Side-chain swaps in a minibinder against ATP synthase subunit delta

The target is ATP synthase subunit delta from Alphaproteobacteria: MKTSKNKISRILALAFFESERKEKIRRQYLLALQKIVFMIDQAPKFYSFLVSPMFSIEEKEVFFSISKTPKSVLFFLRLIIENKMISHLKEITNHYEELLYASLGKTKATVTVAHSYDISKSMEELLSKKLEKLIQKKAQFIFEIDPTILGGFQLETSDFYLDSSLKKTLADMRNSL

The starting binder is: MEEELRKIAEKYLSPEQTEAFMKFFRIWKKKTGKNDIETLSDMIEAYFPPWAPFSKAARELYKALKRALKELS

The predicted pose of the binder on its target:
């Protein structure tokens, strides 16, 4: 069930990605999708409005005309709404973002750290010099905070995972005894 | 109240966007059965989450709609 939802999200993201080849326009579509996902997550009535059968698809499109949402994004959203897949839109948008960065020779690299103040200076320099050389690709770094790793960092891309956290170091020491 | 809302919307939106805003206000009222104040409140919540980063124009529209809502309630 969850596996088939993830597969459908990848298929839809790829289809929308292939509908436009110009980087500048793809960036505009990504930003529009990200804004809609943000509104779904944060707006009290927006998600309810999008999934409500009370409003026709045409009436929902009037709402998006107020914000000048790109026509191709509106068409895509219409398909998502008609197929009752709004709950997948966040996954679809994340896959679209990955496709865009891959087309630019970049990979999305998520860096998890224990505290926000651990990132600001020497960690970024270290990551730039070592990780891009190691993965032999340019990276777009996204930072996340998880205090449970205690210290250090974790790095994840679609193809690569490195755990250099204090949590792992302590676990390895325990197991080696 | 529609005339006041149109005047506010016209300050920040193009003519086409303004007509879409006013059309949506009427649709929302009709479908929900709510009055003008309740409809404006719902539209503000649906359009402007309180912590979203917005353009300067969108933030000014939000402030103007919030002021109008306070004055009418």
């Amino acid at each position: 069930m969850k596996t088939s939802k993830n597969k459908i999200s990848r298929i839809l993201a790829l289809a929308f990605f292939e509908s436009e080849r110009k980087e500048k326009i793809r960036r505009q579509y990504l930003l529009a999708l990200q804004k809609i996902v943000f509104m779904i997550d944060q707006a009290p009535k927006f998600y309810s409005f999008l999934v409500s059968p009370m409003f026709s698809i045409e009436e929902k499109e009037v709402f998006f005309s107020i914000s000048k949402t790109p026509k191709s994004v509106l068409f895509f959203l219409r398909l998502i709404i008609e197929n009752k897949m709004i709950s997948h839109l966040k996954e679809i948008t994340n896959h679209y973002e990955e496709l865009l960065y891959a087309s630019l020779g970049k990979t999305k690299a998520t860096v998890t750290v224990a505290h926000s103040y651990d990132i600001s200076k020497s960690m970024e320099e270290l990551l730039s010099k070592k990780l891009e050389k190691l993965i032999q690709k340019k990276a777009q770094f996204i930072f996340e905070i998880d205090p449970t790793i205690l210290g250090g960092f974790q790095l994840e891309t679609s193809d690569f995972y490195l755990d250099s956290s204090l949590k792992k170091t302590l676990a390895d020491m325990r197991n080696s005894l | 109240m529609e005339e006041e809302l149109r005047k506010i919307a016209e300050k920040y939106l193009s003519p086409e966007q303004t007509e879409a805003f006013m059309k949506f206000f009427r649709i929302w009222k009709k479908k929900t059965g709510k009055n003008d104040i309740e409809t404006l409140s719902d539209m503000i919540e649906a359009y402007f989450p309180p912590w979203a980063p917005f353009s300067k124009a969108a933030r000014e529209l939000y402030k103007a709609l919030k002021r109008a809502l306070k004055e009418l309630s």

Every structure here is computed, and every statement about binding is inferred from those predictions rather than measured.

Phe24, on the binder's second helix, rests against the target's Phe49, Val62, Phe63 and Ile66. What does swapping Phe24 to Leu do to predicted affinity? It lowers it, and the starting design remains the incumbent, the best so far. The variant cannot be placed reliably on the target, so its contacts are unknown. In this setting, the smaller leucine may fill the hydrophobic patch less well.

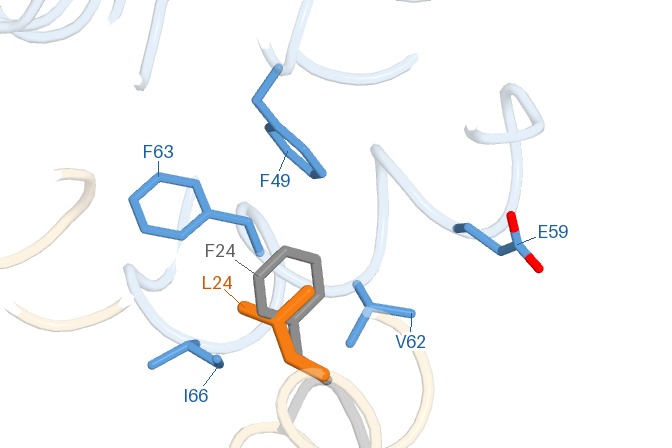
Phe24 to Leu near the target's Phe49, Val62, Phe63 and Ile66, with the old side chain gray, the new one orange and target residues blue. These views use one predicted model apiece and draw its polar contacts as dashes; the text goes by what most predictions agree on, which may be fewer bonds.

A turn earlier on that helix, the binder's Ala20 lies against the target's Ser65 and Ile66. If you tried Ala20 to Trp, what would you anticipate? A steep decline in predicted binding, so the swap is dropped. No dependable binding mode emerges. A large indole probably cannot fit where a methyl group already reaches the target.

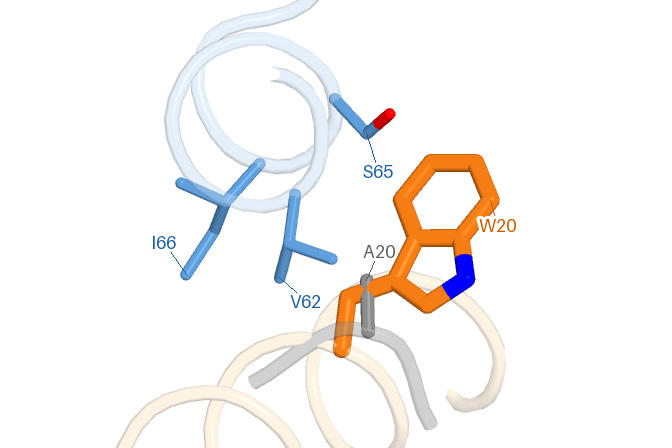
Ala20 to Trp beside the target's Val62, Ser65 and Ile66.

Assume the binder instead takes Ala20 to Asp, at the same spot against the target's Ser65 and Ile66. Is binding predicted to drop? Yes, and alanine stays. The aspartate forms a hydrogen bond to Ser65 but gives up the packing, and that bond may not repay the cost of partly burying a charge.

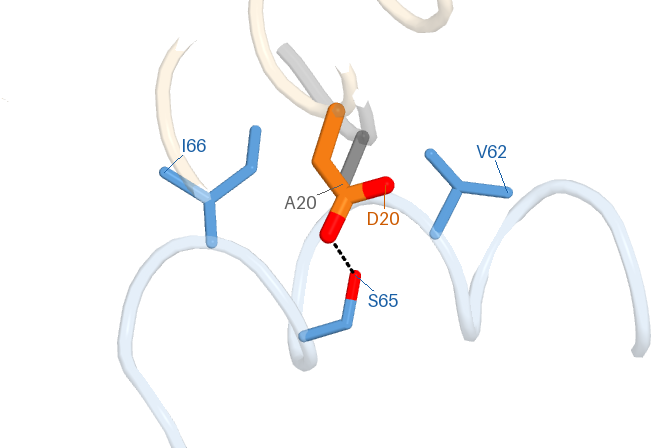
Ala20 to Asp beside the target's Val62, Ser65 and Ile66.

Ala52, on the binder's third helix, has no consistent contact with the target. Does Ala52 to Leu give tighter, looser or the same binding? Looser, by prediction, and the incumbent stands. Leucine finds no regular partner either, so the contacts do not explain the loss.

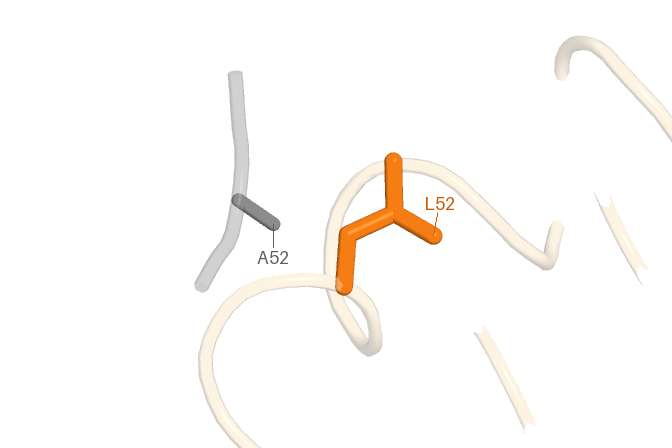
Ala52 to Leu, with the old binder superimposed on the new pose and no target residue near enough to draw.

Trp28, on the binder's second helix, leans on the target's Phe49 and Phe55. What does Trp28 to Tyr do to binding? It is predicted to enhance it, and this variant becomes the incumbent. Tyr28 keeps only the Phe55 contact. Elsewhere, the binder's Ala46 reaches the target's Phe63 and its Lys34 approaches the target's Lys45, while its Gln17 and Ala20 lose their packing. The smaller ring may let this version of the binder settle differently, though such mixed changes offer no clear cause.

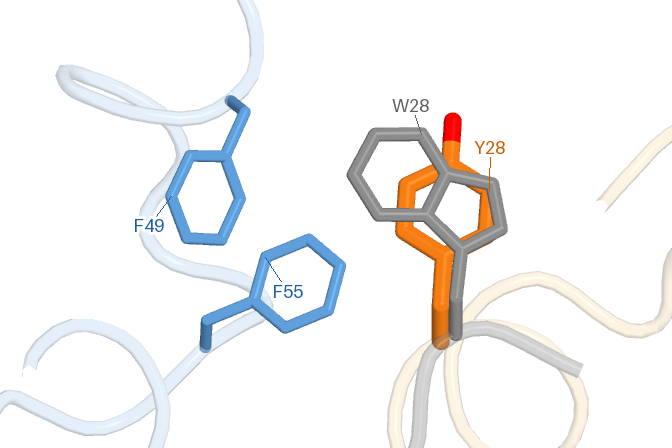
Trp28 to Tyr with the target's Phe49 and Phe55.

The binder's Phe24 now touches the target's Phe49, Val62 and Phe63, while Thr32, on the same binder helix, grazes the target's Met54 and Phe55. True or false: a variant with Phe24 to Tyr and Thr32 to Trp binds about as well as the incumbent? False; it is predicted to bind far worse, and neither swap is kept. Its placement on the target is uncertain. A buried hydroxyl or a crowded tryptophan could be responsible, but the trial cannot separate them.

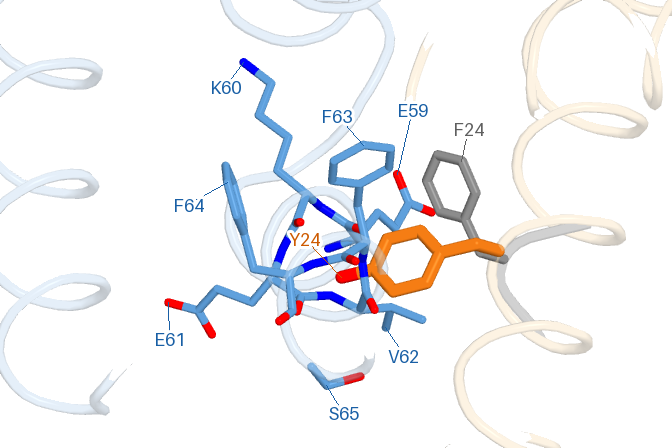
Phe24 to Tyr, with the variant superimposed on the earlier design's pose, beside the target's Glu59 through Ser65.

Return to the binder's Phe24, against the target's Phe49, Val62 and Phe63. With Tyr28 now in the binder, what does Phe24 to Leu do to predicted affinity? It lowers it sharply, and the incumbent is unchanged. Leu24 touches the target's Phe63 and Ile66 but misses Phe49 and Val62. Other contacts shift too: the binder's Tyr47 gains the target's Phe46 and Phe49, while the binder's Phe21 loses the target's Ile66. These adjustments apparently fail to replace what the ring supplies here.

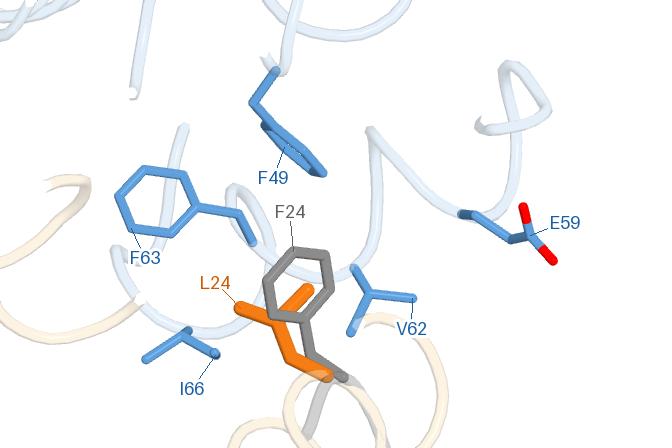
Phe24 to Leu among the target's Phe49, Val62, Phe63 and Ile66.

Lys34 sits in a binder loop, close to the like charge of the target's Lys45. What would you expect from Lys34 to Val? A large decline in predicted binding, so lysine stays. The variant has no trustworthy pose to inspect. Removing a repulsion sounds helpful, but a beta-branched valine may suit the loop poorly and disturb the helices it joins.

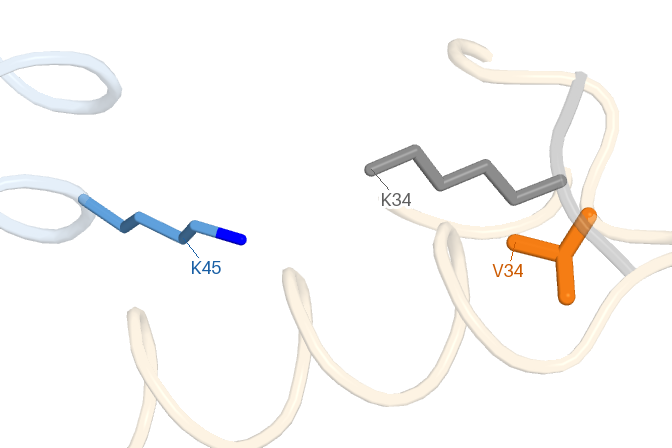
Lys34 to Val near the target's Lys45.

Tyr47, on the binder's third helix, contacts the target's Phe63 and Ile66 and forms a hydrogen bond to the Phe63 backbone. Suppose Tyr47 to Phe is introduced. Is binding predicted to drop? No, it is predicted to rise, giving a new incumbent. Phe47 loses the hydrogen bond and nestles among the target's Phe46, Phe49 and Phe63. The binder's Gln17 and Ala20 regain their packing, though its Phe24 and Ala46 give some up. A wholly nonpolar ring likely suits this aromatic cluster better than one whose hydroxyl must shed water.

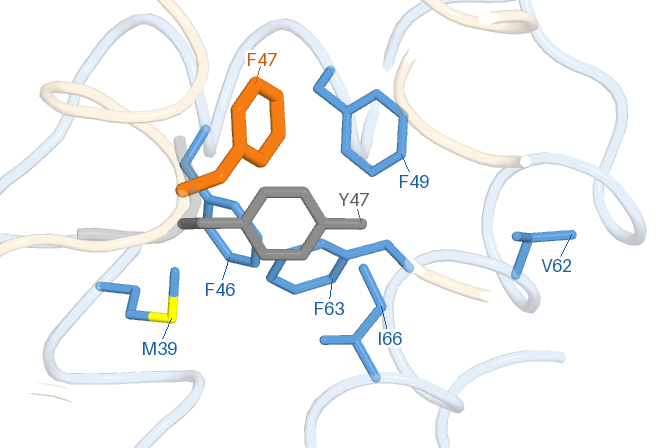
Tyr47 to Phe with the target's Phe46, Phe49, Phe63 and Ile66.

Lys63, on the binder's fourth helix, makes no lasting contact with the target. What is your verdict on Lys63 to Glu: tighter, looser or the same? About the same, by prediction, and the swap is not adopted. Glutamate also stays clear of the target, which is probably why reversing the charge matters so little.

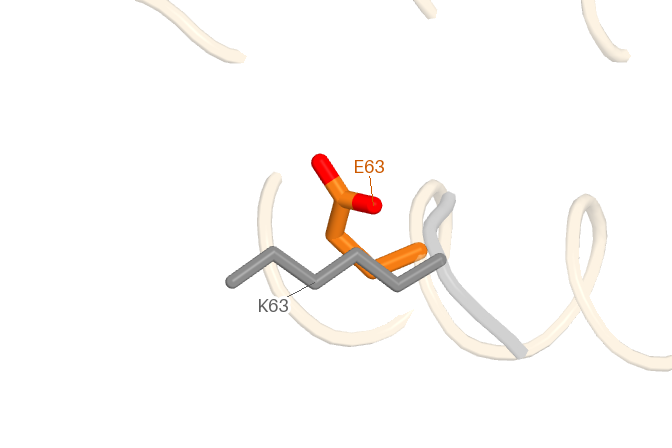
Lys63 to Glu, with no target residue close enough to show.

The binder's Phe24 now meets the target's Phe49, Phe63 and Ile66, and Pro49, on the binder's third helix, just brushes the target's Met39. What do Phe24 to Leu and Pro49 to Lys together do to binding? They are predicted to enhance it greatly, and both enter the incumbent. Leu24 keeps the ring's partners, while Lys49 has no consistent target contact. The binder's Lys31 gains a hydrogen bond to the backbone of the target's Met54, and its Pro50 meets the target's Ala43, although some packing on the target's Val62, Ser65 and Ile66 is lost.

Replacing proline may relax the third helix, or the binder's Phe47 may now make the previously unfavorable leucine a good fit. Neither swap is tested alone alongside Phe47, so neither can take the credit.

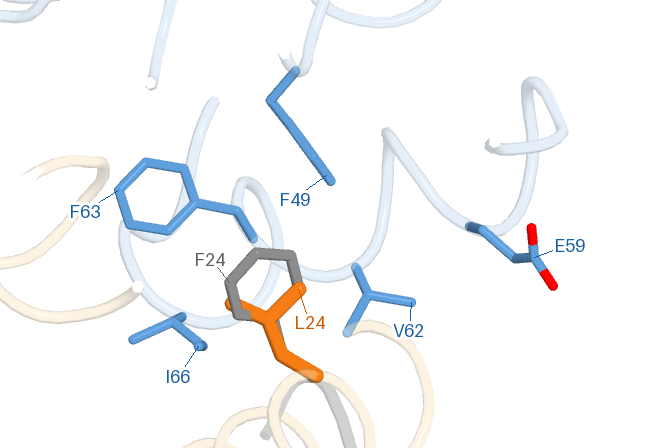
Phe24 to Leu facing the target's Phe49, Val62, Phe63 and Ile66.

The binder's Thr32 skims the target's Met54 and Phe55, and Phe54, on the binder's third helix, rests on the target's Lys35 and Phe38. True or false: a variant with Thr32 to Ser and Phe54 to Leu binds about as well as the incumbent? True, as modelled, so the incumbent stays. Ser32 has no regular contact, while Leu54 keeps the old partners and adds the target's Met39. Among other shifts, the binder's Leu24 loses the target's Phe49. Small gains and losses may cancel.

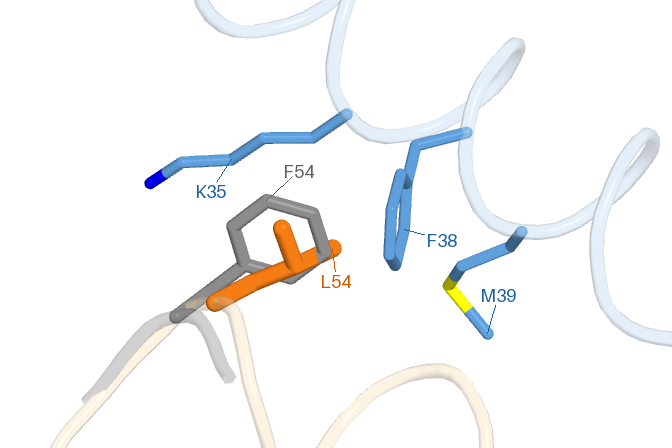
Phe54 to Leu with the target's Lys35, Phe38 and Met39.

The binder's Tyr28 lies on the target's Phe49 and Phe55, and its Phe54 on the target's Lys35 and Phe38. What do Tyr28 to Ile and Phe54 to Trp do to affinity? Nothing meaningful; predicted affinity holds steady, and neither is carried forward. Ile28 only grazes Phe55, whereas Trp54 extends to the target's Leu31 and Gln34 as well. Broader packing at one site may offset thinner packing at the other, or both swaps may be neutral.

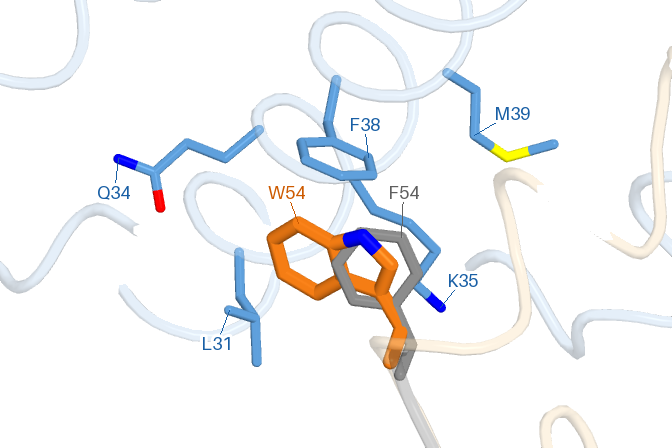
Phe54 to Trp with the target's Leu31, Gln34, Lys35 and Phe38.

Lys23, on the binder's second helix, touches the target's Val62. If you tried Lys23 to Leu, what would you anticipate? Essentially no predicted change, and lysine remains. Leucine makes the same contact, suggesting that the hydrocarbon stretch of lysine already does the job.

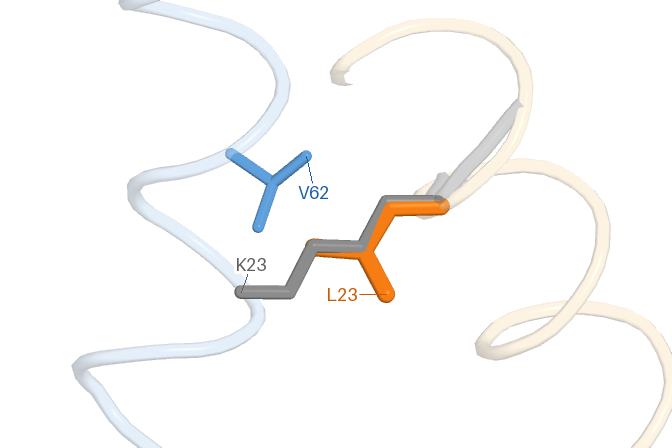
Lys23 to Leu beside the target's Val62.

Consider again the binder's Tyr28, against the target's Phe49 and Phe55. With Tyr28 to Trp, is binding predicted to drop? No, it is predicted to stay level, and tyrosine is retained. Tryptophan touches the same rings, so tyrosine's earlier advantage seems to depend on the rest of the binder.

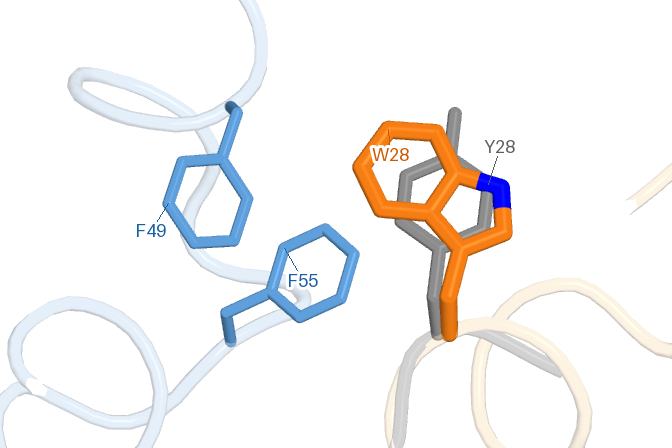
Tyr28 to Trp with the target's Phe49 and Phe55.

Ala46, on the binder's third helix, sits against the target's Lys45. Does Ala46 to Gly make binding tighter, looser or the same? About the same in the prediction, and alanine stays. Glycine makes only glancing contact with the target's Met39, Ala43, Lys45 and Phe46, so the methyl group appears to contribute little.

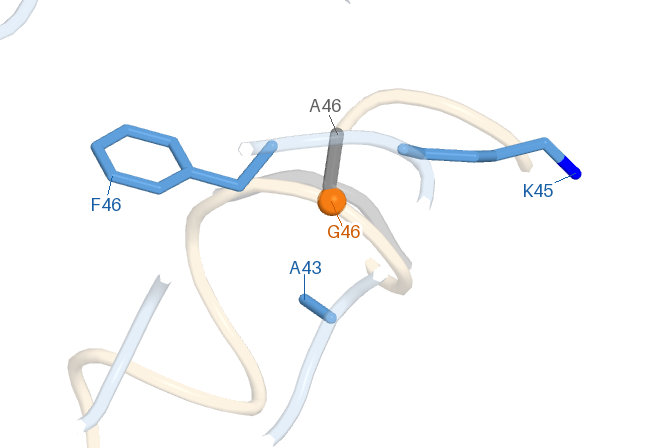
Ala46 to Gly near the target's Ala43, Lys45 and Phe46.

The best design carries Trp28 to Tyr, Tyr47 to Phe, Phe24 to Leu and Pro49 to Lys. Its interface is modelled with confidence, and it is predicted to bind far better than the start.

Its sequence is: MEEELRKIAEKYLSPEQTEAFMKLFRIYKKKTGKNDIETLSDMIEAFFKPWAPFSKAARELYKALKRALKELS

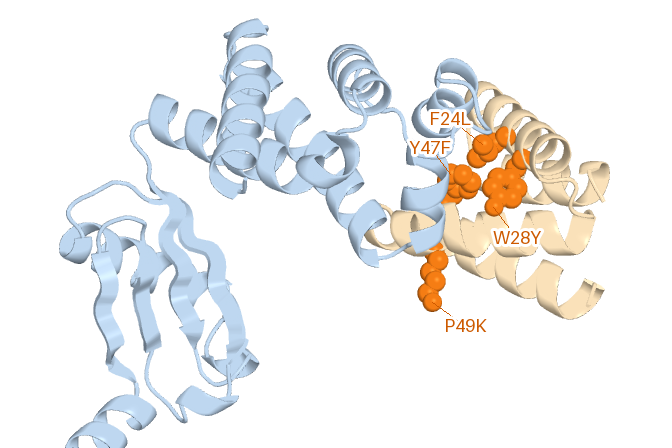
The whole final complex, with the target pale blue, the binder pale orange and side chains that differ from the start as orange spheres.

The predictions favor a binder that covers the target's Phe46, Phe49, Phe63 and Ile66 with nonpolar side chains. Binder position 47 prefers phenylalanine to tyrosine. Position 24 suits a hydrophobic residue, with leucine succeeding only in the company of Phe47 and Lys49. Position 28 takes tyrosine or tryptophan in the final setting, against the target's Phe49 and Phe55. The binder's Phe48, Pro50, Trp51, Pro53 and Phe54 extend the nonpolar face from the target's Ile66 to its Met39 and Phe38.

Around that core, the binder's Lys31 pairs with the target's Glu59, its Asp42 and Glu45 pair with the target's Lys45, and its Gln17 bonds to the backbone of the target's Ile66, though no swap tests these. Binder positions 23, 46 and 63 tolerate the swaps tried, as does 54 within paired swaps. The predictions argue against bulk or negative charge at binder position 20, valine at 34, leucine at 52, and tyrosine at 24 combined with tryptophan at 32. They also favor retesting a swap once its neighbors have changed.